# Sequence changes in a minibinder against a bacterial transcription activator effector binding domain

The target was a bacterial transcription activator effector binding domain-containing protein from the Terrabacteria group, possibly shown here as a single domain.

Target sequence: MEFEKYTKKSFVLLGMEGSVHGDPIIILKLWKYANLRHERIEQYIIRNEEGKIDGVWGAKSDFSYSFKPWENNHTEGIYLAGVECVEDAEPPRGWDKWIMPGYEYIKVECVEDDNLFNEMTFNEAMQYFDENSIEVIASVQEYTDLKTRKNYLLFPIKELKD

Starting minibinder sequence, the first template: GTEELIEETEATIDEFEAAVEADDVELAEKFIQKLNQLLRQLFLQIQKIEDEPNPDQEELLERLRYYKDRVRAANPKYFAFVAENEARAAR

This is the structural model for those sequences.
């Protein structure tokens, strides 16, 4: 398991928002809705020079929308199945807009044969951070690189100010 | 029921706004916490309706989403209120 520091300034997501109350199955439904309905946000999506989307985000926040870690042993919170969009994007009906704070993250490639919710990668990374006194200050974010098809967990360790 | 959830959410928003107007940090904190608990119930009802789409429930769904967005909007108001209050106390 490799850890890489990664810094990203504040950015905008448009996506399908839902809550998780212990059973994460709703996350699969949110991605299904986002994929079926994406044409309504096409004009806002940030694309690379080839006109393609670099990746998609599974963003997580607590119920105060402050991006605190999920409650009840990381099983309860709000999830957004989304894609990075321009700052002034306006969410159409049924879509939600999140403004992600800027963070320095520890970026972790998800292990092969992990489950659909990356639980093995999450648990191993959090154990390592605990053993090495690394404080995770906000909810873990999920990222899928669409070019390589690799999944990542991004663990915020420092908020970027100013 | 769902109508009772909506009525309680609206009333709690009004109480939160009144606490902020009265400059009552402790009371505003209690109501924002209650709003965030109601938010959990709003999401559950929205997701229940979305799991079994029914044209007869479209108006109810839009009302639930409206109050979900109202509760979301209350959180930055609370954080700004607390920050202002702390800045005045430091001066």
């Amino acid at each position: 398991m490799e850890f890489e520091k990664y810094t990203k300034k504040s950015f905008v997501l448009l996506g399908m928002e839902g809550s998780v109350h212990g059973d994460p199955i709703i996350i699969l439904k949110l991605w299904k809705y986002a994929n079926l309905r994406h044409e309504r946000i096409e004009q806002y999506i940030i694309r690379n020079e080839e006109g393609k989307i670099d990746g998609v985000w599974g963003a997580k926040s607590d119920f105060s929308y402050s991006f605190k870690p999920w409650e009840n042993n990381h099983t309860e919170g709000i999830y957004l199945a989304g894609v990075e969009c321009v700052e002034d994007a306006e969410p159409p009906r049924g879509w939600d807009k999140w403004i992600m704070p800027g963070y320095e993250y520890i970026k972790v490639e998800c292990v092969e044969d992990d489950n659909l919710f990356n639980e093995m990668t999450f648990n191993e990374a959090m154990q390592y951070f605990d053993e090495n006194s690394i404080e995770v200050i906000a909810s873990v974010q999920e990222y899928t690189d669409l070019k390589t098809r690799k999944n990542y967990l991004l663990f915020p360790i420092k908020e970027l100010k100013d | 029921g769902t109508e009772e959830l909506i009525e309680e959410t609206e009333a709690t928003i009004d109480e939160f706004e009144a606490a902020v107007e009265a400059d009552d940090v402790e009371l505003a904190e209690k109501f924002i916490q209650k709003l965030n608990q109601l938010l959990r119930q709003l999401f559950l009802q929205i997701q229940k309706i979305e799991d079994e789409p029914n044209p007869d429930q479209e108006e109810l769904l839009e009302r639930l989403r409206y109050y979900k967005d109202r509760v979301r909007a209350a959180n930055p108001k609370y954080f700004a209120f607390v920050a202002e209050n702390e800045a005045r106390a430091a001066r």

All structures and binding effects described here were computed, and none was measured.

## p.Leu44Phe and p.Lys68Pro

The first step combined two mutations in the binder. Leu44, in helix 2, packed against the target's His21; Lys68, in helix 3, formed salt bridges with the target's Glu17 and Asp96. Following p.Leu44Phe and p.Lys68Pro, the complex with the target was predicted to be much less stable, and the template was kept. The model gave no reliable placement for either new side chain. A likely contributor was position 68, since proline carries no charge to answer the two acids and tends to disrupt a helix.

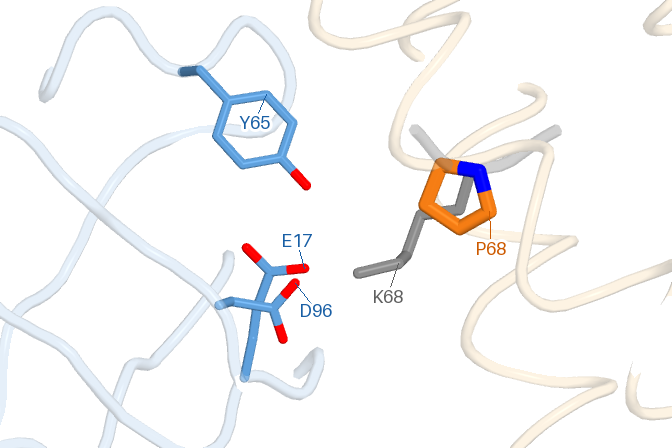
Close-up of p.Lys68Pro laid onto the earlier design's pose, with the old side chain in gray, the new one in orange, and the target's Glu17, Tyr65 and Asp96 in blue. These views use one predicted model apiece and draw its polar contacts as dashes; the text goes by what most predictions agree on, which may be fewer bonds.

## p.Pro55Glu and p.Arg72Lys

Pro55 lay in a binder loop and had no steady contact with the target. Arg72, in helix 3, formed salt bridges with the target's Glu17 and Asp96 and packed against its Tyr65. For p.Pro55Glu with p.Arg72Lys, the predicted effect was favorable for binding, and the pair entered the template. Glu55 still made no steady contact. Lys72 kept Glu17 and Tyr65, lost Asp96, and gained a hydrogen bond to the backbone of the target's Lys97. That new bond may have offset the lost salt bridge, although the two mutations were not separated.

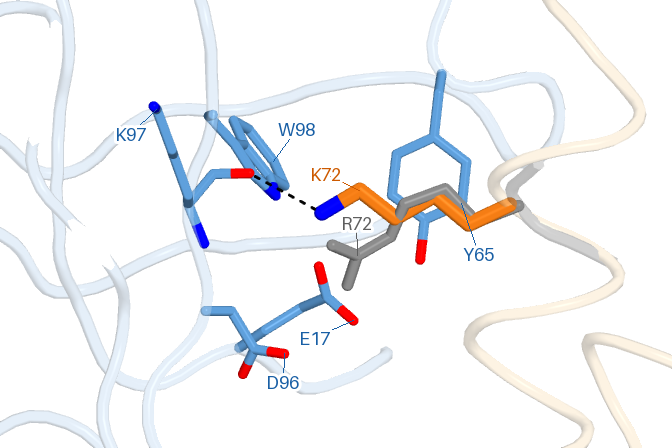
Close-up of p.Arg72Lys with the target's Glu17, Tyr65, Asp96, Lys97 and Trp98.

## p.Glu50Leu and p.Asp51Ile

Both residues sat in helix 2 of the binder. Glu50 made only marginal contact with the target's Tyr33, while Asp51 formed a salt bridge with its Lys29. The model predicted that p.Glu50Leu and p.Asp51Ile would greatly weaken the interface with the target, so the template stood. Neither new side chain held a steady contact, and the binder shifted in its pose. Arg40 lost its salt bridge with the target's Glu71, and Phe43 no longer packed against Glu17. Aliphatic side chains cannot pair with a lysine's charge, which probably contributed.

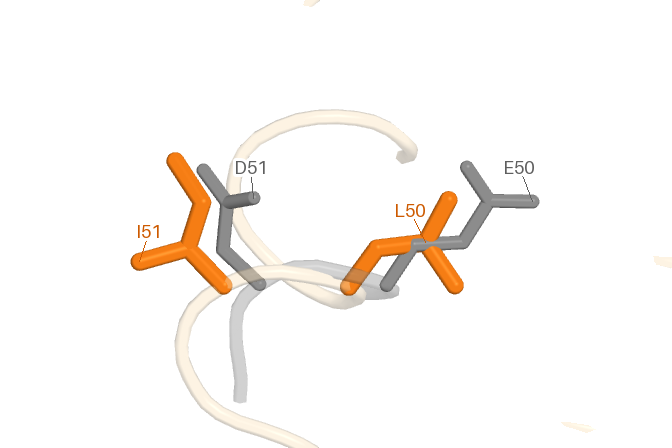
Close-up of p.Asp51Ile and p.Glu50Leu, with the old binder laid onto the new pose and no target residue near enough to be drawn.

## p.Phe43Tyr and p.Glu58Arg

Phe43, in helix 2, packed against five target residues: Glu17, Gly18, Ser19, Phe63 and Ile78. Glu58, in helix 3, had no steady contact. With the binder carrying p.Phe43Tyr and p.Glu58Arg, the complex was predicted to be less stable, and the template was unchanged. Tyr43 gained a hydrogen bond to Glu17 but lost Phe63 and Ile78; Arg58 touched nothing steadily. Elsewhere, Lys68 lost its salt bridge with Glu17, while Glu50 gained one with the target's Lys29 and Lys72 one with Asp96. The added hydroxyl perhaps suited the greasy part of this site poorly.

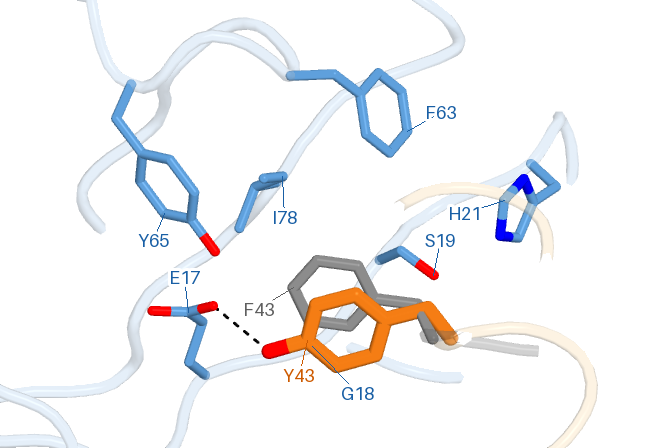
Close-up of p.Phe43Tyr with the target's Glu17, Gly18, Ser19, His21, Phe63, Tyr65 and Ile78.

## p.Glu62Lys and p.Phe79Arg

These mutations both fell in helix 3 of the binder. Glu62 packed against the target's Arg93 and formed a salt bridge with it, and Phe79 packed against the target's Ser66. Consider p.Glu62Lys together with p.Phe79Arg: the pair was predicted to help binding to the target, and both were carried forward. Lys62 now placed a like charge near Arg93, an apparent cost. Arg79, however, made hydrogen bonds to Ser66 and to the backbone of Ser64. A polar side chain plausibly suited this serine-rich stretch better than phenylalanine, though the pair was tested only together.

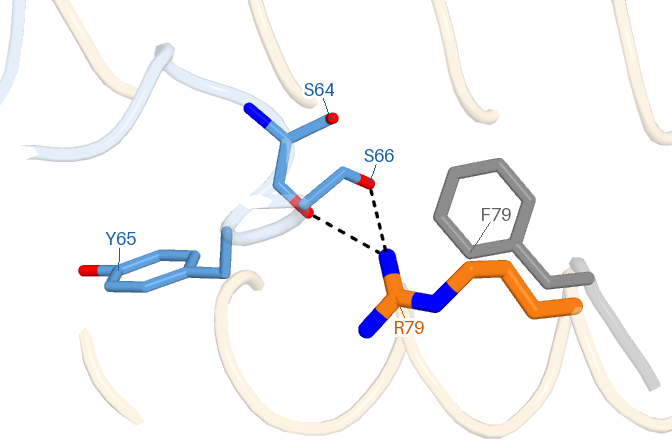
Close-up of p.Phe79Arg with the target's Ser64, Tyr65 and Ser66.

## p.Phe43Leu and p.Lys62Glu

This step changed Phe43, with its five packing partners on the target, and returned position 62 from lysine, which sat near the like-charged Arg93, to the original glutamate. With p.Phe43Leu and p.Lys62Glu, the binder was predicted to bind the target much less tightly, and the template remained as it was. Glu62 regained its salt bridge with Arg93, and Asp51 gained a hydrogen bond to the target's Tyr33. Leu43 packed only against Ser19 and Ile78, and Gln47 lost its hydrogen bond to the Ser19 side chain. The smaller, non-aromatic leucine probably filled the site less well.

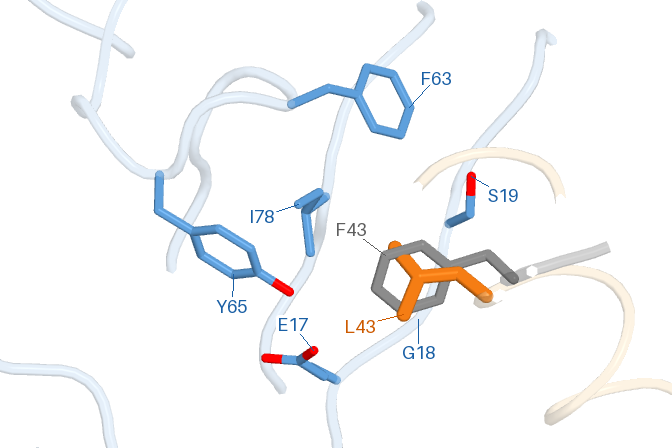
Close-up of p.Phe43Leu with the target's Glu17, Gly18, Ser19, Phe63, Tyr65 and Ile78.

## p.Asp56Glu and p.Asn75Leu

Asp56, in a binder loop, had no steady contact with the target. Asn75, in helix 3, packed against the target's Ser64. Following p.Asp56Glu and p.Asn75Leu, the complex with the target was predicted to be less stable, so neither was kept. Glu56 remained without steady contact, while Leu75 packed against both Ser64 and Tyr65. Asn36 in helix 2 exchanged its packing on Ser64 for a hydrogen bond to the backbone of Phe63. These contacts do not clearly explain the loss.

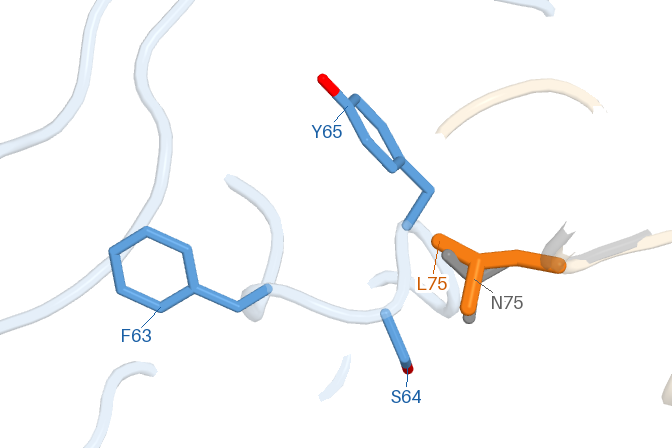
Close-up of p.Asn75Leu with the target's Phe63, Ser64 and Tyr65.

## p.Phe43Leu and p.Glu50Leu

Leucine was placed at position 43 again, this time with a change at Glu50, whose contact with the target's Tyr33 was marginal. For p.Phe43Leu with p.Glu50Leu, the predicted effect was strongly unfavorable for binding, and the template was retained. Leu43 packed against Phe63 and Ile78 and made a backbone hydrogen bond to Ser19, but its packing on Glu17 and Gly18 was gone. The backbone of Leu50 hydrogen-bonded to Lys29. Contacts from Asn36, Leu39 and Gln47 were also lost. Leucine's smaller size again offers a plausible partial reason.

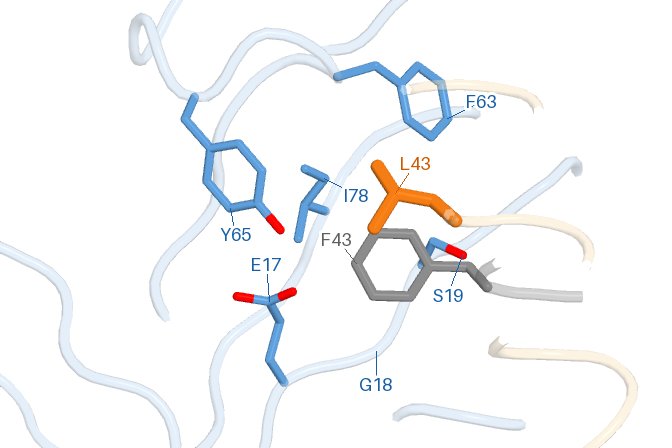
Close-up of p.Phe43Leu, from the step shared with p.Glu50Leu, with the target's Glu17, Gly18, Ser19, Phe63, Tyr65 and Ile78.

## p.Leu39Lys and p.Gln47Leu

Both mutations altered helix 2. Leu39 packed against the target's Phe63 and Tyr65; Gln47 hydrogen-bonded to the side chain and backbone of Ser19 and packed against Ile26. The model predicted that p.Leu39Lys and p.Gln47Leu would severely weaken the interface with the target, and the template stayed in place. Neither new side chain could be placed with confidence. Lysine would put a charge beside two aromatic residues, and leucine cannot make side-chain hydrogen bonds, so either change may have contributed.

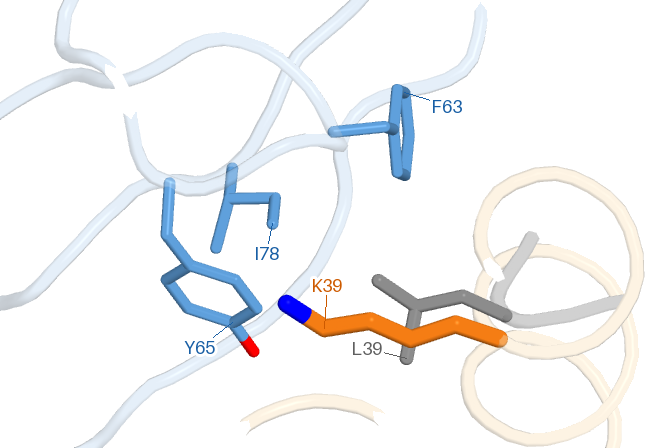
Close-up of p.Leu39Lys laid onto the earlier design's pose, with the target's Phe63, Tyr65 and Ile78.

## p.Phe43Trp and p.Asp51Glu

Here Phe43 gave way to a larger aromatic residue, while Asp51, which formed a salt bridge with the target's Lys29, was replaced by a longer acid. With the binder carrying p.Phe43Trp and p.Asp51Glu, the complex was predicted to be much less stable, and the template was not altered. Trp43 kept Glu17, Gly18, Ser19 and Phe63 but lost Ile78. Glu51 only grazed Lys29, despite its retained charge. Arg79 gained a hydrogen bond to the backbone of Tyr65. Tryptophan's bulk may have fitted poorly, but the weakened acid contact is an equally possible cause.

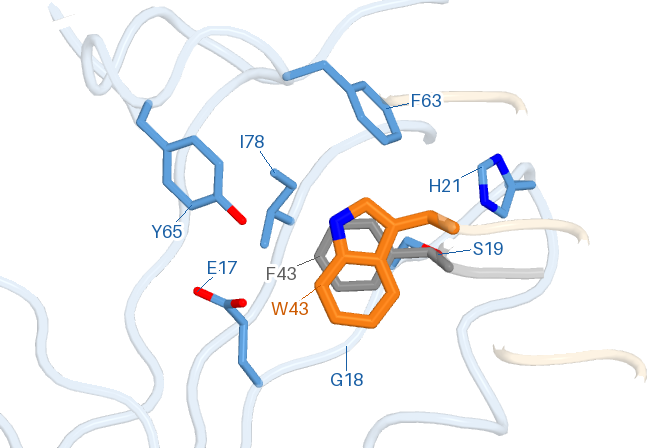
Close-up of p.Phe43Trp with the target's Glu17, Gly18, Ser19, His21, Phe63, Tyr65 and Ile78.

## p.Arg40Glu and p.Gln47Glu

Arg40, in helix 2, packed against the target's Phe63 and formed a salt bridge with its Glu71. Gln47 held Ser19 through hydrogen bonds and packed against Ile26. Consider p.Arg40Glu and p.Gln47Glu: together they were predicted to hurt binding to the target badly, and the template was kept. Glu47 preserved all the listed contacts of Gln47. Glu40 still packed against Phe63, but the salt bridge was gone, as expected when an acid faces Glu71. Asp69 also came near the like-charged Glu17.

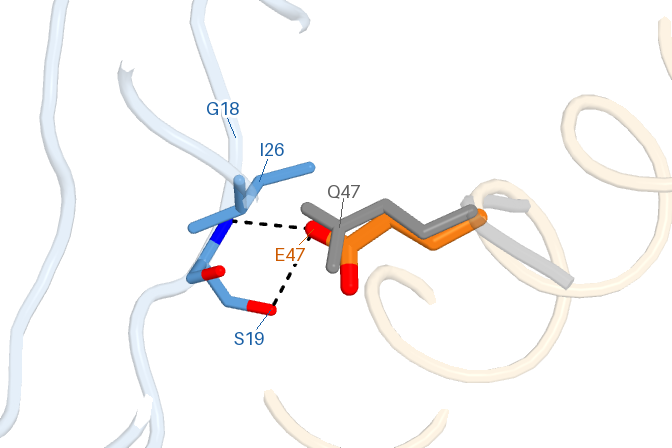
Close-up of p.Gln47Glu with the target's Gly18, Ser19 and Ile26.

## p.Arg40Glu and p.Arg79Tyr

The same change at Arg40 was next paired with one at Arg79, whose hydrogen bonds reached the target's Ser66 and the backbone of Ser64. With p.Arg40Glu and p.Arg79Tyr, the binder was predicted to bind the target far less tightly, leaving the template unchanged. Neither replacement had a dependable modelled position. The reversed charge at position 40 was again a plausible problem, but the effect of Tyr79 could not be isolated.

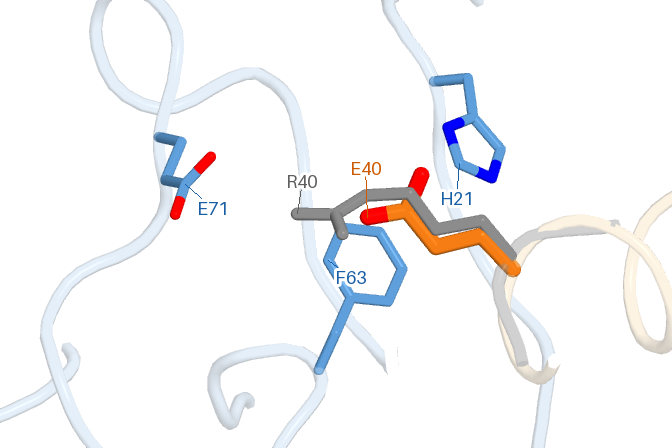
Close-up of p.Arg40Glu with the target's His21, Phe63 and Glu71.

## p.Gln47Lys and p.Glu50Asp

Gln47 still bonded to Ser19 and packed against Ile26 on the target, and Glu50 still made slight contact with Tyr33. Following p.Gln47Lys and p.Glu50Asp, the complex with the target was predicted to be less stable, and the template was retained. Lys47 came only marginally close to Ser19, His21 and Ile26, and Asp50 to Lys29. The loss of the hydrogen bonds to Ser19 is the likeliest explanation.

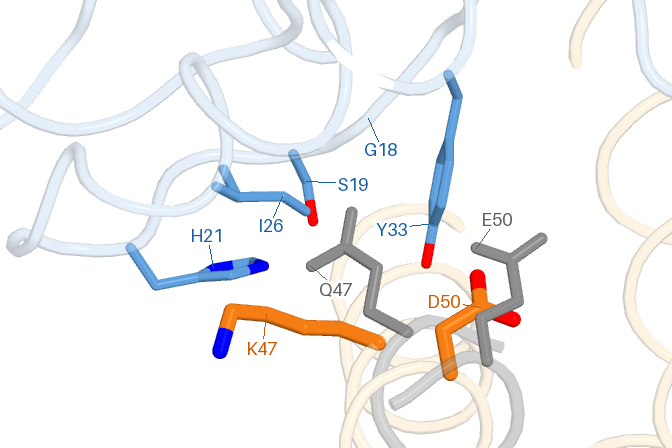
Close-up of p.Gln47Lys and p.Glu50Asp with the target's Gly18, Ser19, His21, Ile26 and Tyr33.

## p.Leu44Gln and p.Asn75Asp

Leu44 packed against the target's His21, and Asn75 against its Ser64. For p.Leu44Gln with p.Asn75Asp, the predicted effect was highly unfavorable for binding, so the template stood. The modelled positions of both new residues were too uncertain to interpret. Exchanging a nonpolar leucine for a polar glutamine may have cost packing at His21, but the contribution of Asp75 remains unknown.

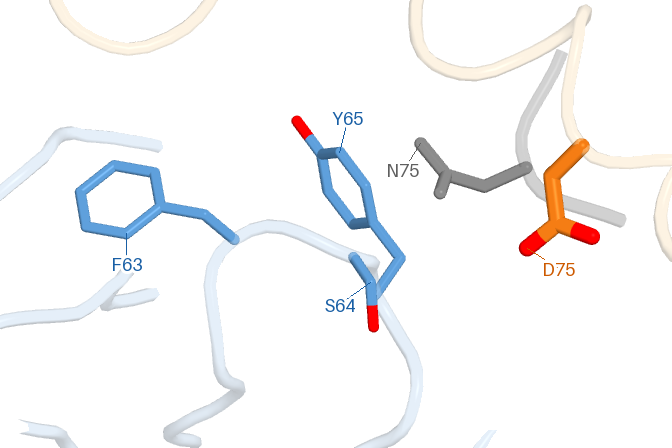
Close-up of p.Asn75Asp laid onto the earlier design's pose, with the target's Phe63, Ser64 and Tyr65.

## p.Lys68Asn and p.Arg79Met

Lys68 formed salt bridges with the target's Glu17 and Asp96, while Arg79 hydrogen-bonded to Ser66 and the backbone of Ser64. The model predicted that p.Lys68Asn and p.Arg79Met would greatly weaken the interface with the target, and neither mutation was adopted. No trustworthy placement emerged for either side chain. Asparagine lacks the charge for salt bridges, and methionine cannot replace arginine's side-chain hydrogen bonds; both losses may have mattered.

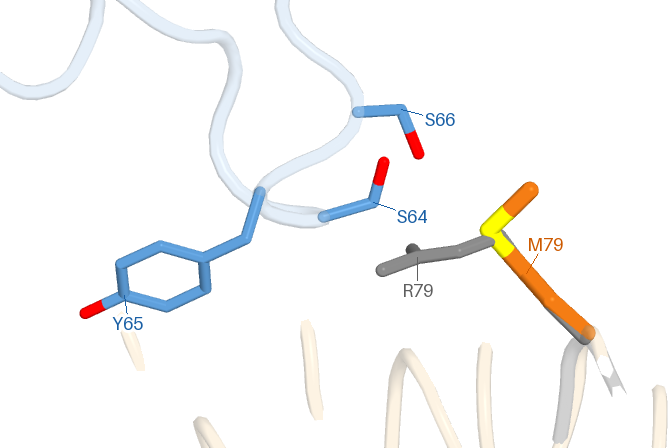
Close-up of p.Arg79Met laid onto the earlier design's pose, with the target's Ser64, Tyr65 and Ser66.

## The final design

The overall best design was the template carrying p.Pro55Glu, p.Glu62Lys, p.Arg72Lys and p.Phe79Arg. It was predicted to bind far better than the starting design.

Final minibinder sequence: GTEELIEETEATIDEFEAAVEADDVELAEKFIQKLNQLLRQLFLQIQKIEDEPNEDQEELLKRLRYYKDRVKAANPKYRAFVAENEARAAR

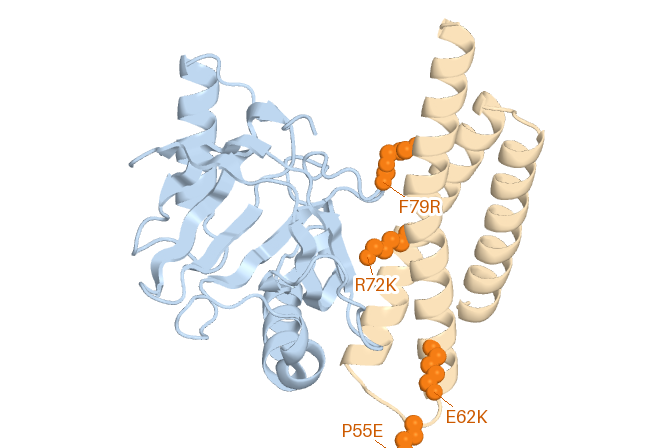
The whole final complex, with the target in pale blue, the binder in pale orange, and the side chains that differ from the start as orange spheres.

## What this target wants from a binder

The predictions favor a helix 2 that presents a nonpolar and aromatic face to the target. Phenylalanine at position 43 was the best choice tried: tyrosine, leucine and tryptophan each lost some of its packing, and every step containing them scored worse, though always with a second mutation. Leucines at 39 and 44 also appear worth keeping.

Around that face, the predictions favor matched charge: a base at 40 for Glu71, aspartate at 51 for Lys29, and bases at 68 and 72 for the acidic Glu17 and Asp96. Glutamine at 47 suits Ser19 and Ile26. Arginine at 79 suits the serines at 64 and 66, while asparagine at 75 was preferred to leucine or aspartate for less certain reasons.

The main things to avoid are acids facing Glu71, nonpolar replacements where a charge is paired, and proline within helix 3. Lysine at 62 remains ambiguous, because it sits near Arg93 and was accepted only alongside Arg79. Since mutations were always made in pairs, these preferences are best read as computed tendencies, not as isolated effects.